Student: The target is a CARD domain-containing protein from Characoidei, and the starting design is a 93-residue minibinder. How does it sit?

Target: MLYDNCIIFDCFHSGVEFVDRFRADLIERVVSVEPILDEMLQLIGVDKYSKVRQAKTSQEKMRELYIILDGGGQKLKEEFYRSLLKHEEFLLFKGEIKLI

Starting design: NNHRRSKAELVEEMEELKDRAIDLKDELEELIREGASDPEIIEVIKELIEDLAEFMDVYEEFRRQGGDDDNTEDVKEVIREAFMLLRKYMRRR

In silico complex, binder last:
């Protein structure tokens, strides 16, 4: 019963659900795009890394990153979520609060 | 007054929000310990949610101005603890 009403951390069986749900908010608000990209370099490769890095604004970088995430499957989104926890923890808390 | 808050003013606001989060966290723990009614507990939870949300908005602006994360670790730790308390009680529902 409680879990049918979707309490914050029971709604997210993995970081993938969070990343998908808060796409628009993350695109708008993530500041630390380059540190996150640096951690993901080995997974996405130099060509994709460079394309995201070249974008002019954080919002444009995040849009490019989401194109890569959508093509990369759940493992890539999980690694993105882990990097978000490290670099953007309070933005994630804010997203959790919004579900209340 | 300037058009936007300086980094020092944002730090001051974060300290005030931290102090209020401590007070609300302590009040919430007291109410639960005393067996207070659900409406009383929920009211304090609402206040804590508002305080934490405001902190996160102020912190977001601080970071947009290039604020130094190392100088805010004590404040961030208190806010993290308050959020974990909130999670604990929301999970039980």
């Amino acid at each position: 019963m409680l879990y049918d009403n979707c309490i914050i951390f029971d709604c997210f069986h993995s970081g993938v659900e969070f990343v998908d749900r808060f796409r628009a908010d993350l695109i708008e608000r993530v500041v630390s795009v380059e540190p996150i990209l640096d951690e993901m370099l080995q997974l996405i490769g130099v060509d994709k890394y460079s394309k995201v890095r070249q974008a002019k604004t954080s919002q444009e970088k995040m849009r490019e990153l989401y194109i890569i995430l959508d093509g990369g499957g759940q493992k890539l989104k999980e690694e993105f979520y882990r990097s978000l926890l490290k670099h953007e923890e309070f933005l994630l808390f804010k997203g959790e609060i919004k579900l209340i | 007054n300037n058009h936007r808050r300086s980094k020092a003013e944002l730090v001051e606001e974060m300290e005030e929000l931290k102090d209020r989060a401590i007070d609300l966290k302590d009040e919430l723990e007291e109410l639960i310990r005393e067996g207070a009614s659900d409406p009383e507990i929920i009211e304090v939870i609402k206040e804590l949610i508002e305080d934490l949300a405001e902190f996160m908005d102020v912190y977001e602006e601080f970071r947009r101005q290039g604020g130094d994360d190392d100088n805010t670790e004590d404040v961030k730790e208190v806010i993290r603890e308050a959020f974990m308390l909130l999670r604990k009680y929301m999970r039980r529902r």

Tutor: Its second and third helices face the target. Binder M56, Y59, I79 and F83 cover a hydrophobic patch formed by target F90, F93 and I97, with salt bridges around it. All structures and binding effects here are computed, and none has been tested experimentally.

Student: Call the best design so far the template. What do the binder changes I49Q, Y59V, R91F and R92F do to it?

Tutor: I49 touches target I100, Y59 meets F90 and R91 meets F9, while R92 has no steady partner. This candidate is predicted to bind much more weakly, with no reliable placement. Lost hydrophobic packing may contribute, but the changes cannot be separated.

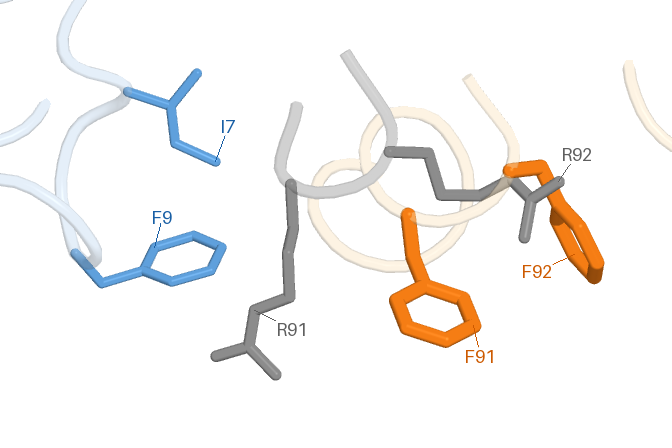
R91F and R92F near target I7 and F9, with old side chains gray, new ones orange and target residues blue. These views use one predicted model apiece and draw its polar contacts as dashes; some don't hold up in repeat predictions, and the text doesn't count them.

Student: What about I49M alone, at the contact with target I100?

Tutor: Predicted binding is much weaker, and the pose is uncertain. Methionine is also hydrophobic, so isoleucine's branched, less flexible shape may matter.

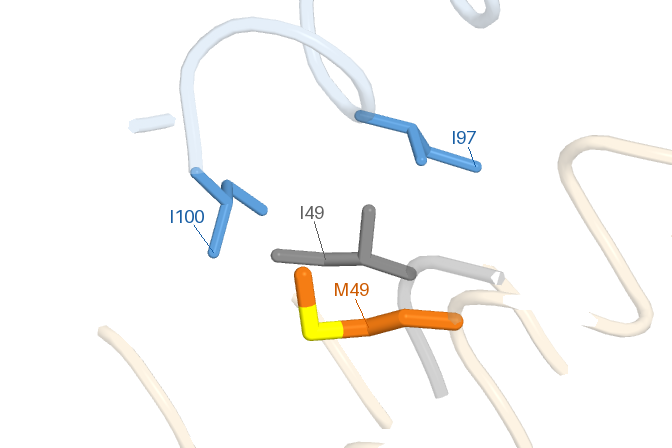
I49M beside target I97 and I100.

Student: And R33A with M90L?

Tutor: R33 has no steady contact, and M90 rests against target I100. Predicted binding is about the same, so the template stays. L90 reaches target F9 as well as I100, suggesting that leucine is an adequate hydrophobic substitute.

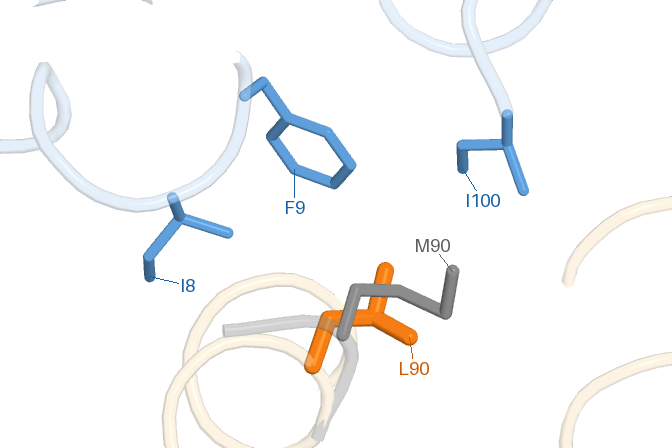
M90L with target I8, F9 and I100.

Student: Suppose M90F comes with R87H?

Tutor: Besides M90's contact with target I100, this involves R87, which lies against target F9 and forms a salt bridge with E96. The candidate is predicted to bind far more weakly and finds no convincing position. Shorter, mostly neutral histidine probably loses the bridge, and phenylalanine may crowd the site.

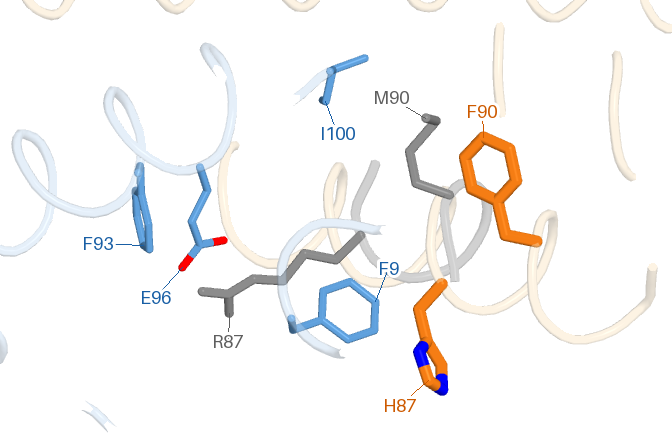
R87H and M90F with target F9, F93, E96 and I100.

Student: How about A53G, R87A, R91E and R93V?

Tutor: A53 grazes target I97, and R93 grazes target L2. R87 and R91 both meet target F9, with R87 also bridging to E96. Much weaker binding is predicted, without a dependable pose. Alanine cannot keep that bridge, and glycine may loosen the helix, though neither is tested alone.

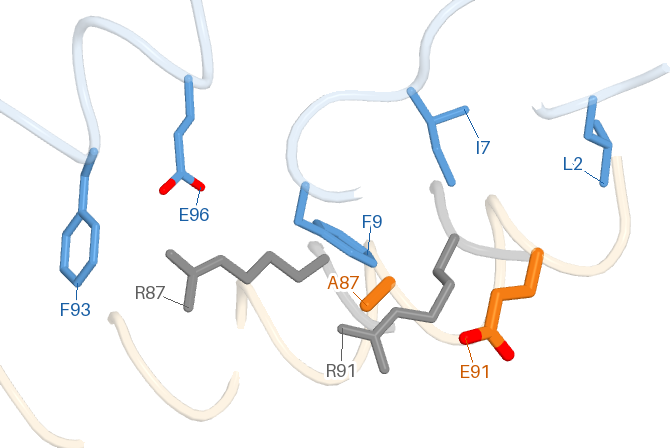
R87A and R91E near target I7, F9 and E96.

Student: What happens with D68N, K76M, R91A and R93Q?

Tutor: D68 sits in a loop without a steady partner, K76 touches target F90, R91 touches F9, and R93 brushes L2. This set is predicted to bind much more weakly. Its placement is unresolved, so contacts offer no explanation, though it does remove positive charge near the target.

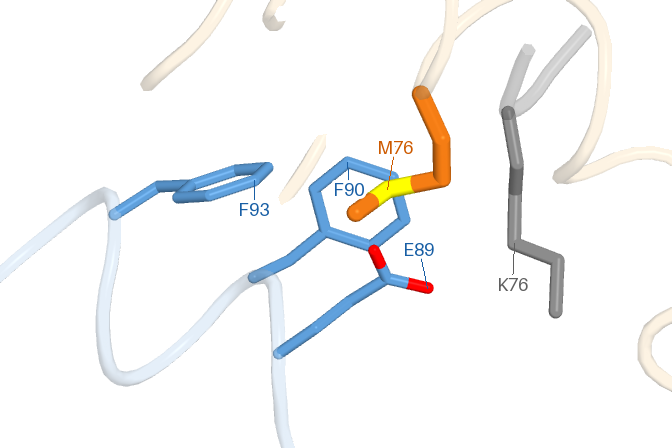
K76M beside target E89, F90 and F93.

Student: And R63L by itself?

Tutor: R63 hydrogen-bonds to target S32 and the backbone of H87, and pairs with E88. With leucine, predicted binding is far weaker and no clear pose emerges. A short hydrocarbon side chain can make none of those interactions, so a polar anchor is probably lost.

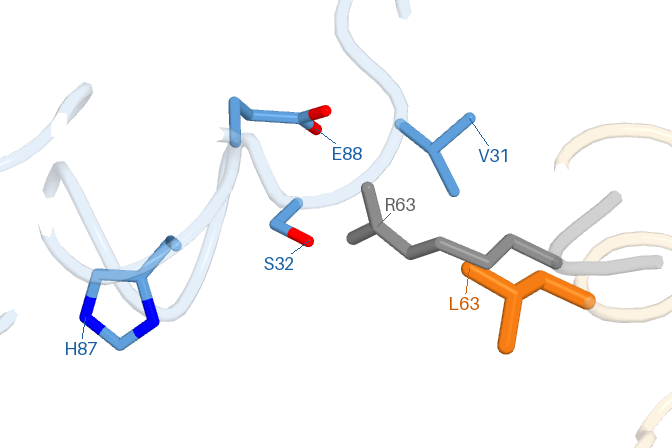
R63L with target V31, S32, H87 and E88.

Student: What does E60N do?

Tutor: E60 lies against target R29 and forms salt bridges with both R29 and K94. The candidate is predicted to bind much more weakly, with no trustworthy placement. Neutral asparagine cannot replace those bridges, which this particular template seems to need.

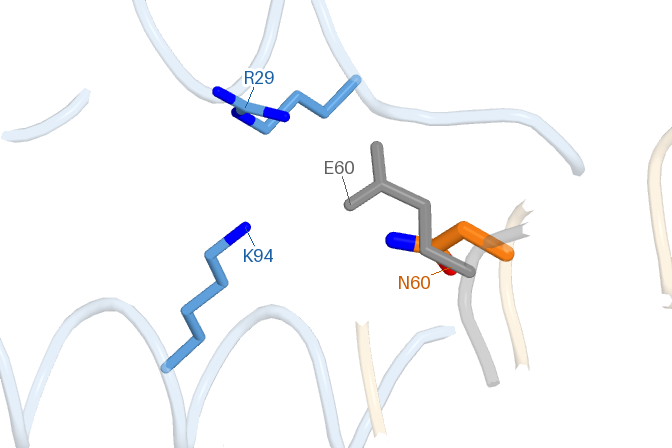
E60N near target R29 and K94.

Student: How do A53L and R80F fare together?

Tutor: A53 only just reaches target I97, while R80 pairs with target E89 and leans on F93. Binding is expected to be far weaker, and the pose is undetermined. The lost bridge or an awkward fit of either new side chain could be responsible.

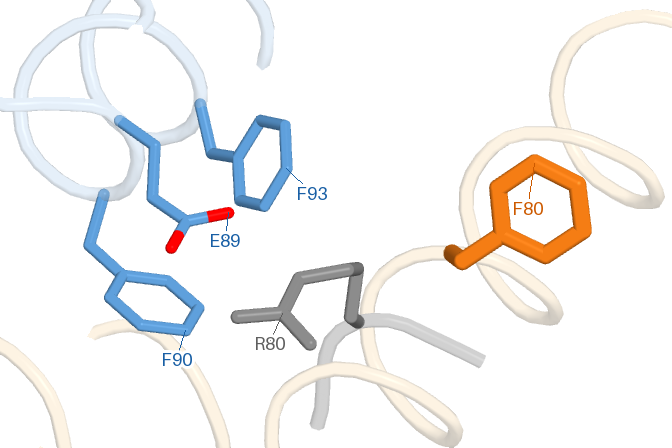
R80F beside target E89, F90 and F93.

Student: And E30R with R91A?

Tutor: E30, on the first helix, has no lasting contact, and R91 touches target F9. The pair is predicted to bind more weakly, without a settled pose. Every candidate replacing R91 has lost ground, hinting that its contact matters, but other changes always accompany it.

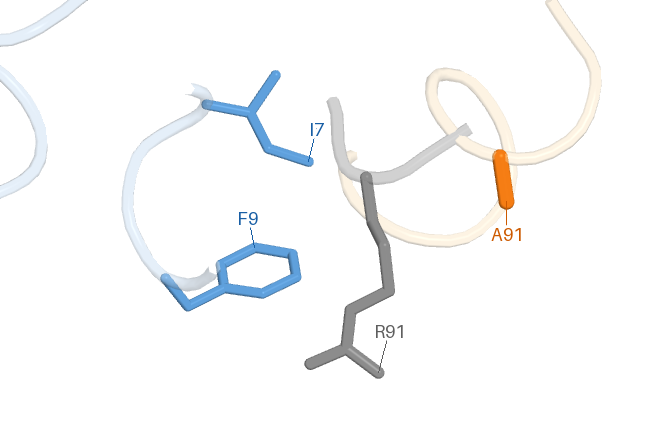
R91A near target I7 and F9.

Student: What about A53I, where alanine just grazes target I97?

Tutor: This one is predicted to bind more tightly and becomes the template. I53 sits against target I97, probably filling space that alanine leaves empty. Elsewhere, binder F55 gains contact with target F90, binder R64 hydrogen-bonds to the backbone of target E28, and binder R80 adds packing against target E89.

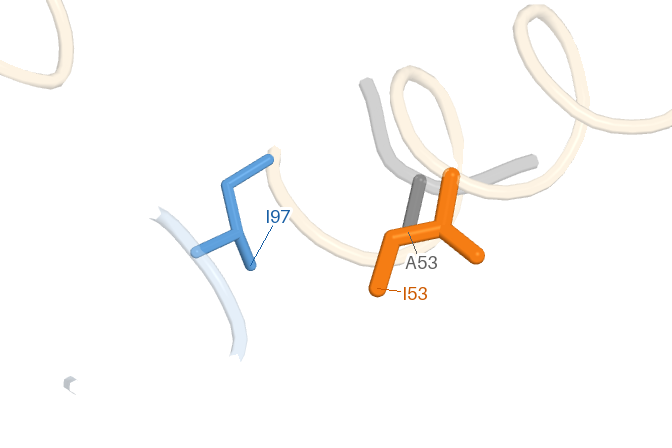
A53I beside target I97.

Student: On that template, what do D38H, D57S, R63H and L86Y do?

Tutor: D38 has no steady partner, D57 bridges to target K94, and L86 skims I97. R63 now engages target V31, S32 and E88. Predicted binding weakens sharply, leaving no reliable pose. Losing R63 fits the R63L result, though the missing D57 bridge or bulky tyrosine could also matter.

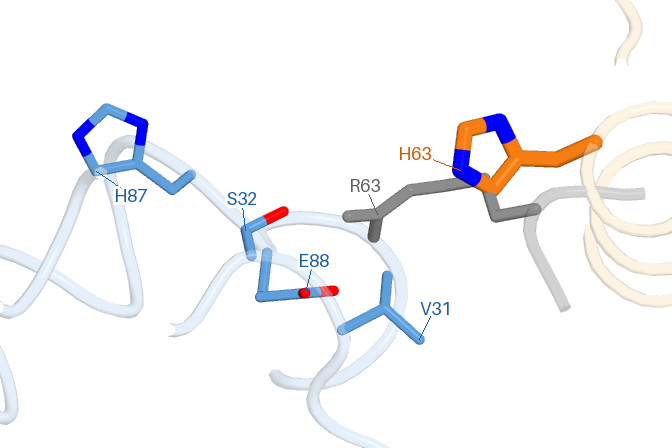
R63H with target V31, S32, H87 and E88.

Student: And Y89F with R92K?

Tutor: Y89 makes no steady contact, and R92 only brushes target M1. The candidate is predicted to bind more weakly. Neither new residue engages the target, but the pose shifts and binder R87 loses target F9. The effect may therefore be indirect.

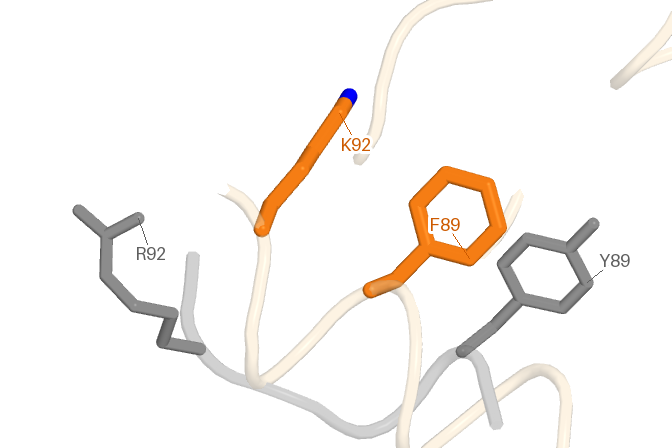
Y89F and R92K, with no target residue close enough to draw.

Student: What comes of K46E?

Tutor: K46 is on the second helix, without a regular target partner. Predicted binding is essentially unchanged, and the template keeps lysine. E46 has no partner either, which probably explains why reversing the charge matters little.

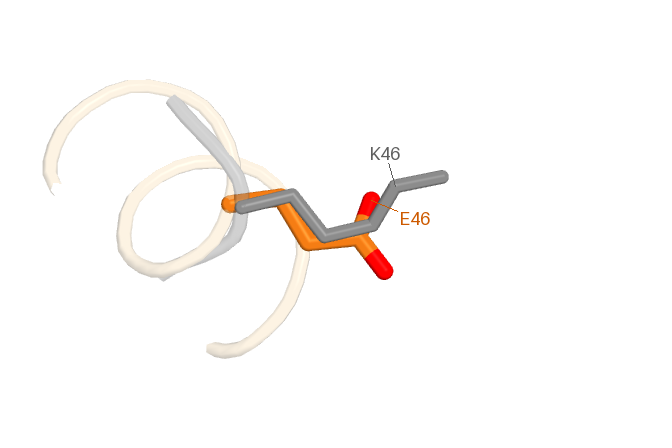
K46E, with no target residue near enough to show.

Student: How about R33A with F55W?

Tutor: R33 has no steady contact, while F55 touches target F90. Tighter binding is predicted, and both changes enter the template. W55 keeps the F90 contact, and A33 makes none. The pose shifts: binder T72 meets target F90 and binder K76 bridges to target E89, while binder R80 loses its packing against E89 and binder F83 leaves target F93 and E96. The larger aromatic ring plausibly covers F90 better, but its effect is not isolated.

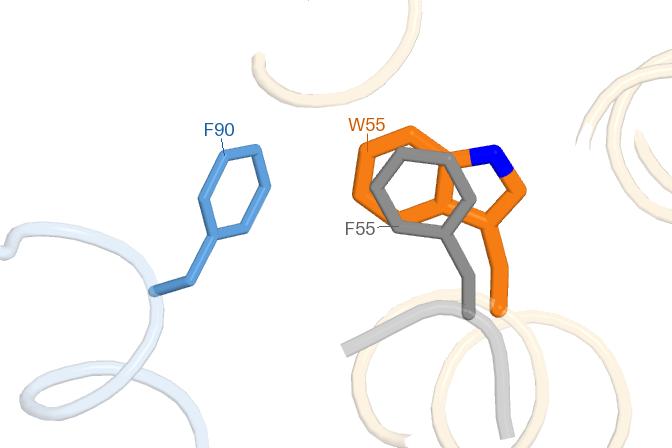
F55W beside target F90.

Student: What about M90L with R93Q?

Tutor: In this template, neither M90 nor R93 steadily touches the target. The candidate is predicted to bind about as tightly and is not kept. The new residues make no steady contacts either, and binder F83 loses target I8 at no evident cost.

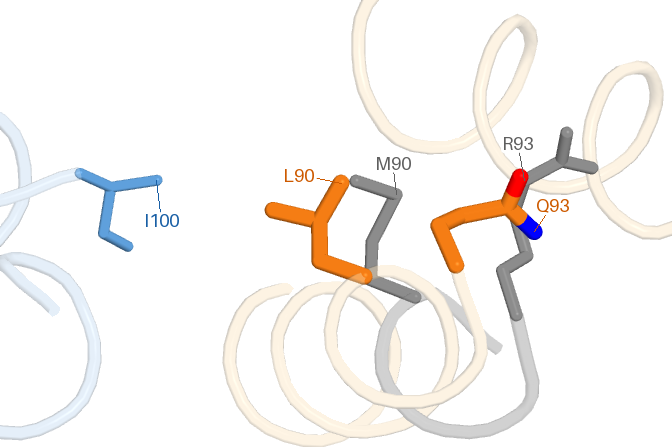
M90L and R93Q, shown with target I100.

Student: And D38S, I42Q, E60N and M90L together?

Tutor: Of these, only E60 has steady contacts, lying against target R29 and bridging to R29 and K94. The candidate is predicted to bind much more tightly, so all four changes carry forward. N60 hydrogen-bonds to the backbone of target R29, L90 meets target I100, and S38 and Q42 have no steady partners. In a shifted pose, binder I49 gains target I97 and I100, and binder L52 gains I97. Binder T72 releases target F90, and binder K76 releases E89.

Student: How does that square with E60N alone?

Tutor: Both the template and the accompanying changes differ. Perhaps the shifted pose suits asparagine, with added hydrophobic packing offsetting the lost bridges. No single change can take the credit.

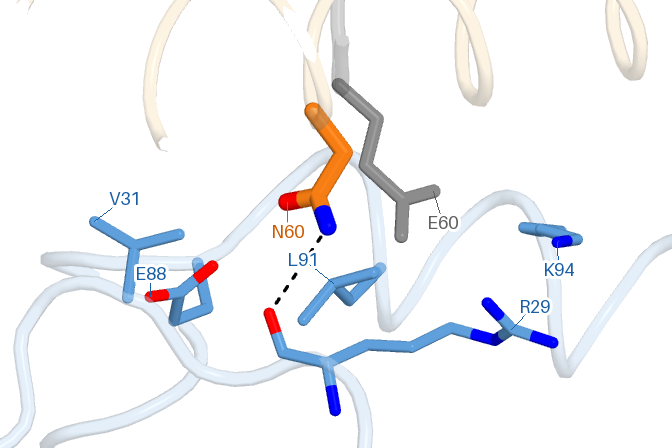
E60N with target R29, V31, E88, L91 and K94.

Student: What does L52Y do?

Tutor: L52 now rests against target I97. With tyrosine, the design is predicted to bind far more weakly and has no dependable placement, so leucine stays. The larger ring and its polar hydroxyl may not fit this hydrophobic contact.

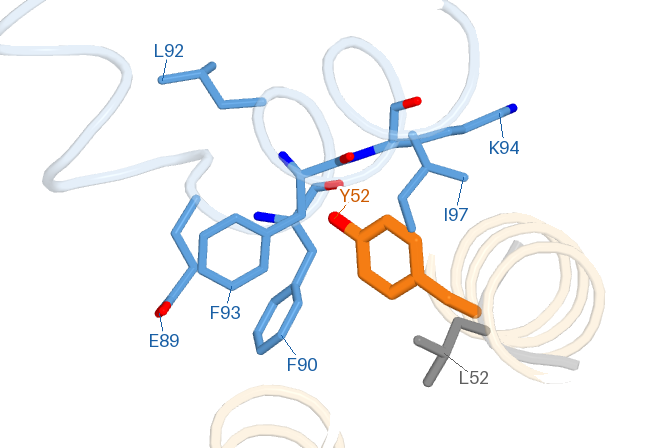
L52Y near target F90, F93, K94 and I97.

Student: Which design is best overall?

Tutor: The template carrying R33A, D38S, I42Q, A53I, F55W, E60N and M90L. It is predicted to bind much more tightly than the start, with a confidently modeled interface.

Final design: NNHRRSKAELVEEMEELKDRAIDLKDELEELIAEGASSPEIQEVIKELIEDLIEWMDVYNEFRRQGGDDDNTEDVKEVIREAFMLLRKYLRRR

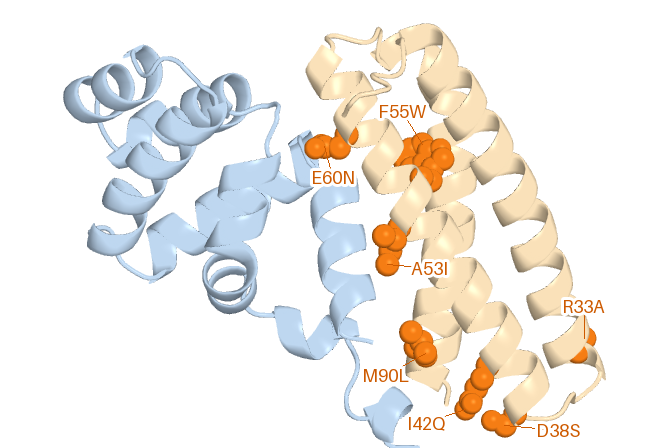
The final complex, with the target pale blue, the binder pale orange and side chains that differ from the start as orange spheres.

Student: So what does this target want from a binder?

Tutor: The predictions favor well-fitted hydrophobic cover along target F90, F93, I97 and I100. Binder M56 and F83 span the middle, while aromatic W55 and Y59 join I79 around target F90. Aliphatic binder residues I49, L52, I53, L86 and L90 cover target I97 and I100, and A53I is the only gain traced to a single change.

Around that patch, they favor complementary charges: binder R63 with target E88, D57 with target K94, R80 with target E89, and R87 with target E96. Of these, R63 has the most direct support. Binder position 60 is polar in both favored arrangements, with glutamate or asparagine preferred according to context.

They disfavor methionine at binder position 49, tyrosine at 52 and leucine at 63. Less certainly, they also disfavor replacing binder R80, R87 or R91. Added bulk or hydrophobicity is not enough: the favored side chains fit the patch and keep the arginine anchors beside it.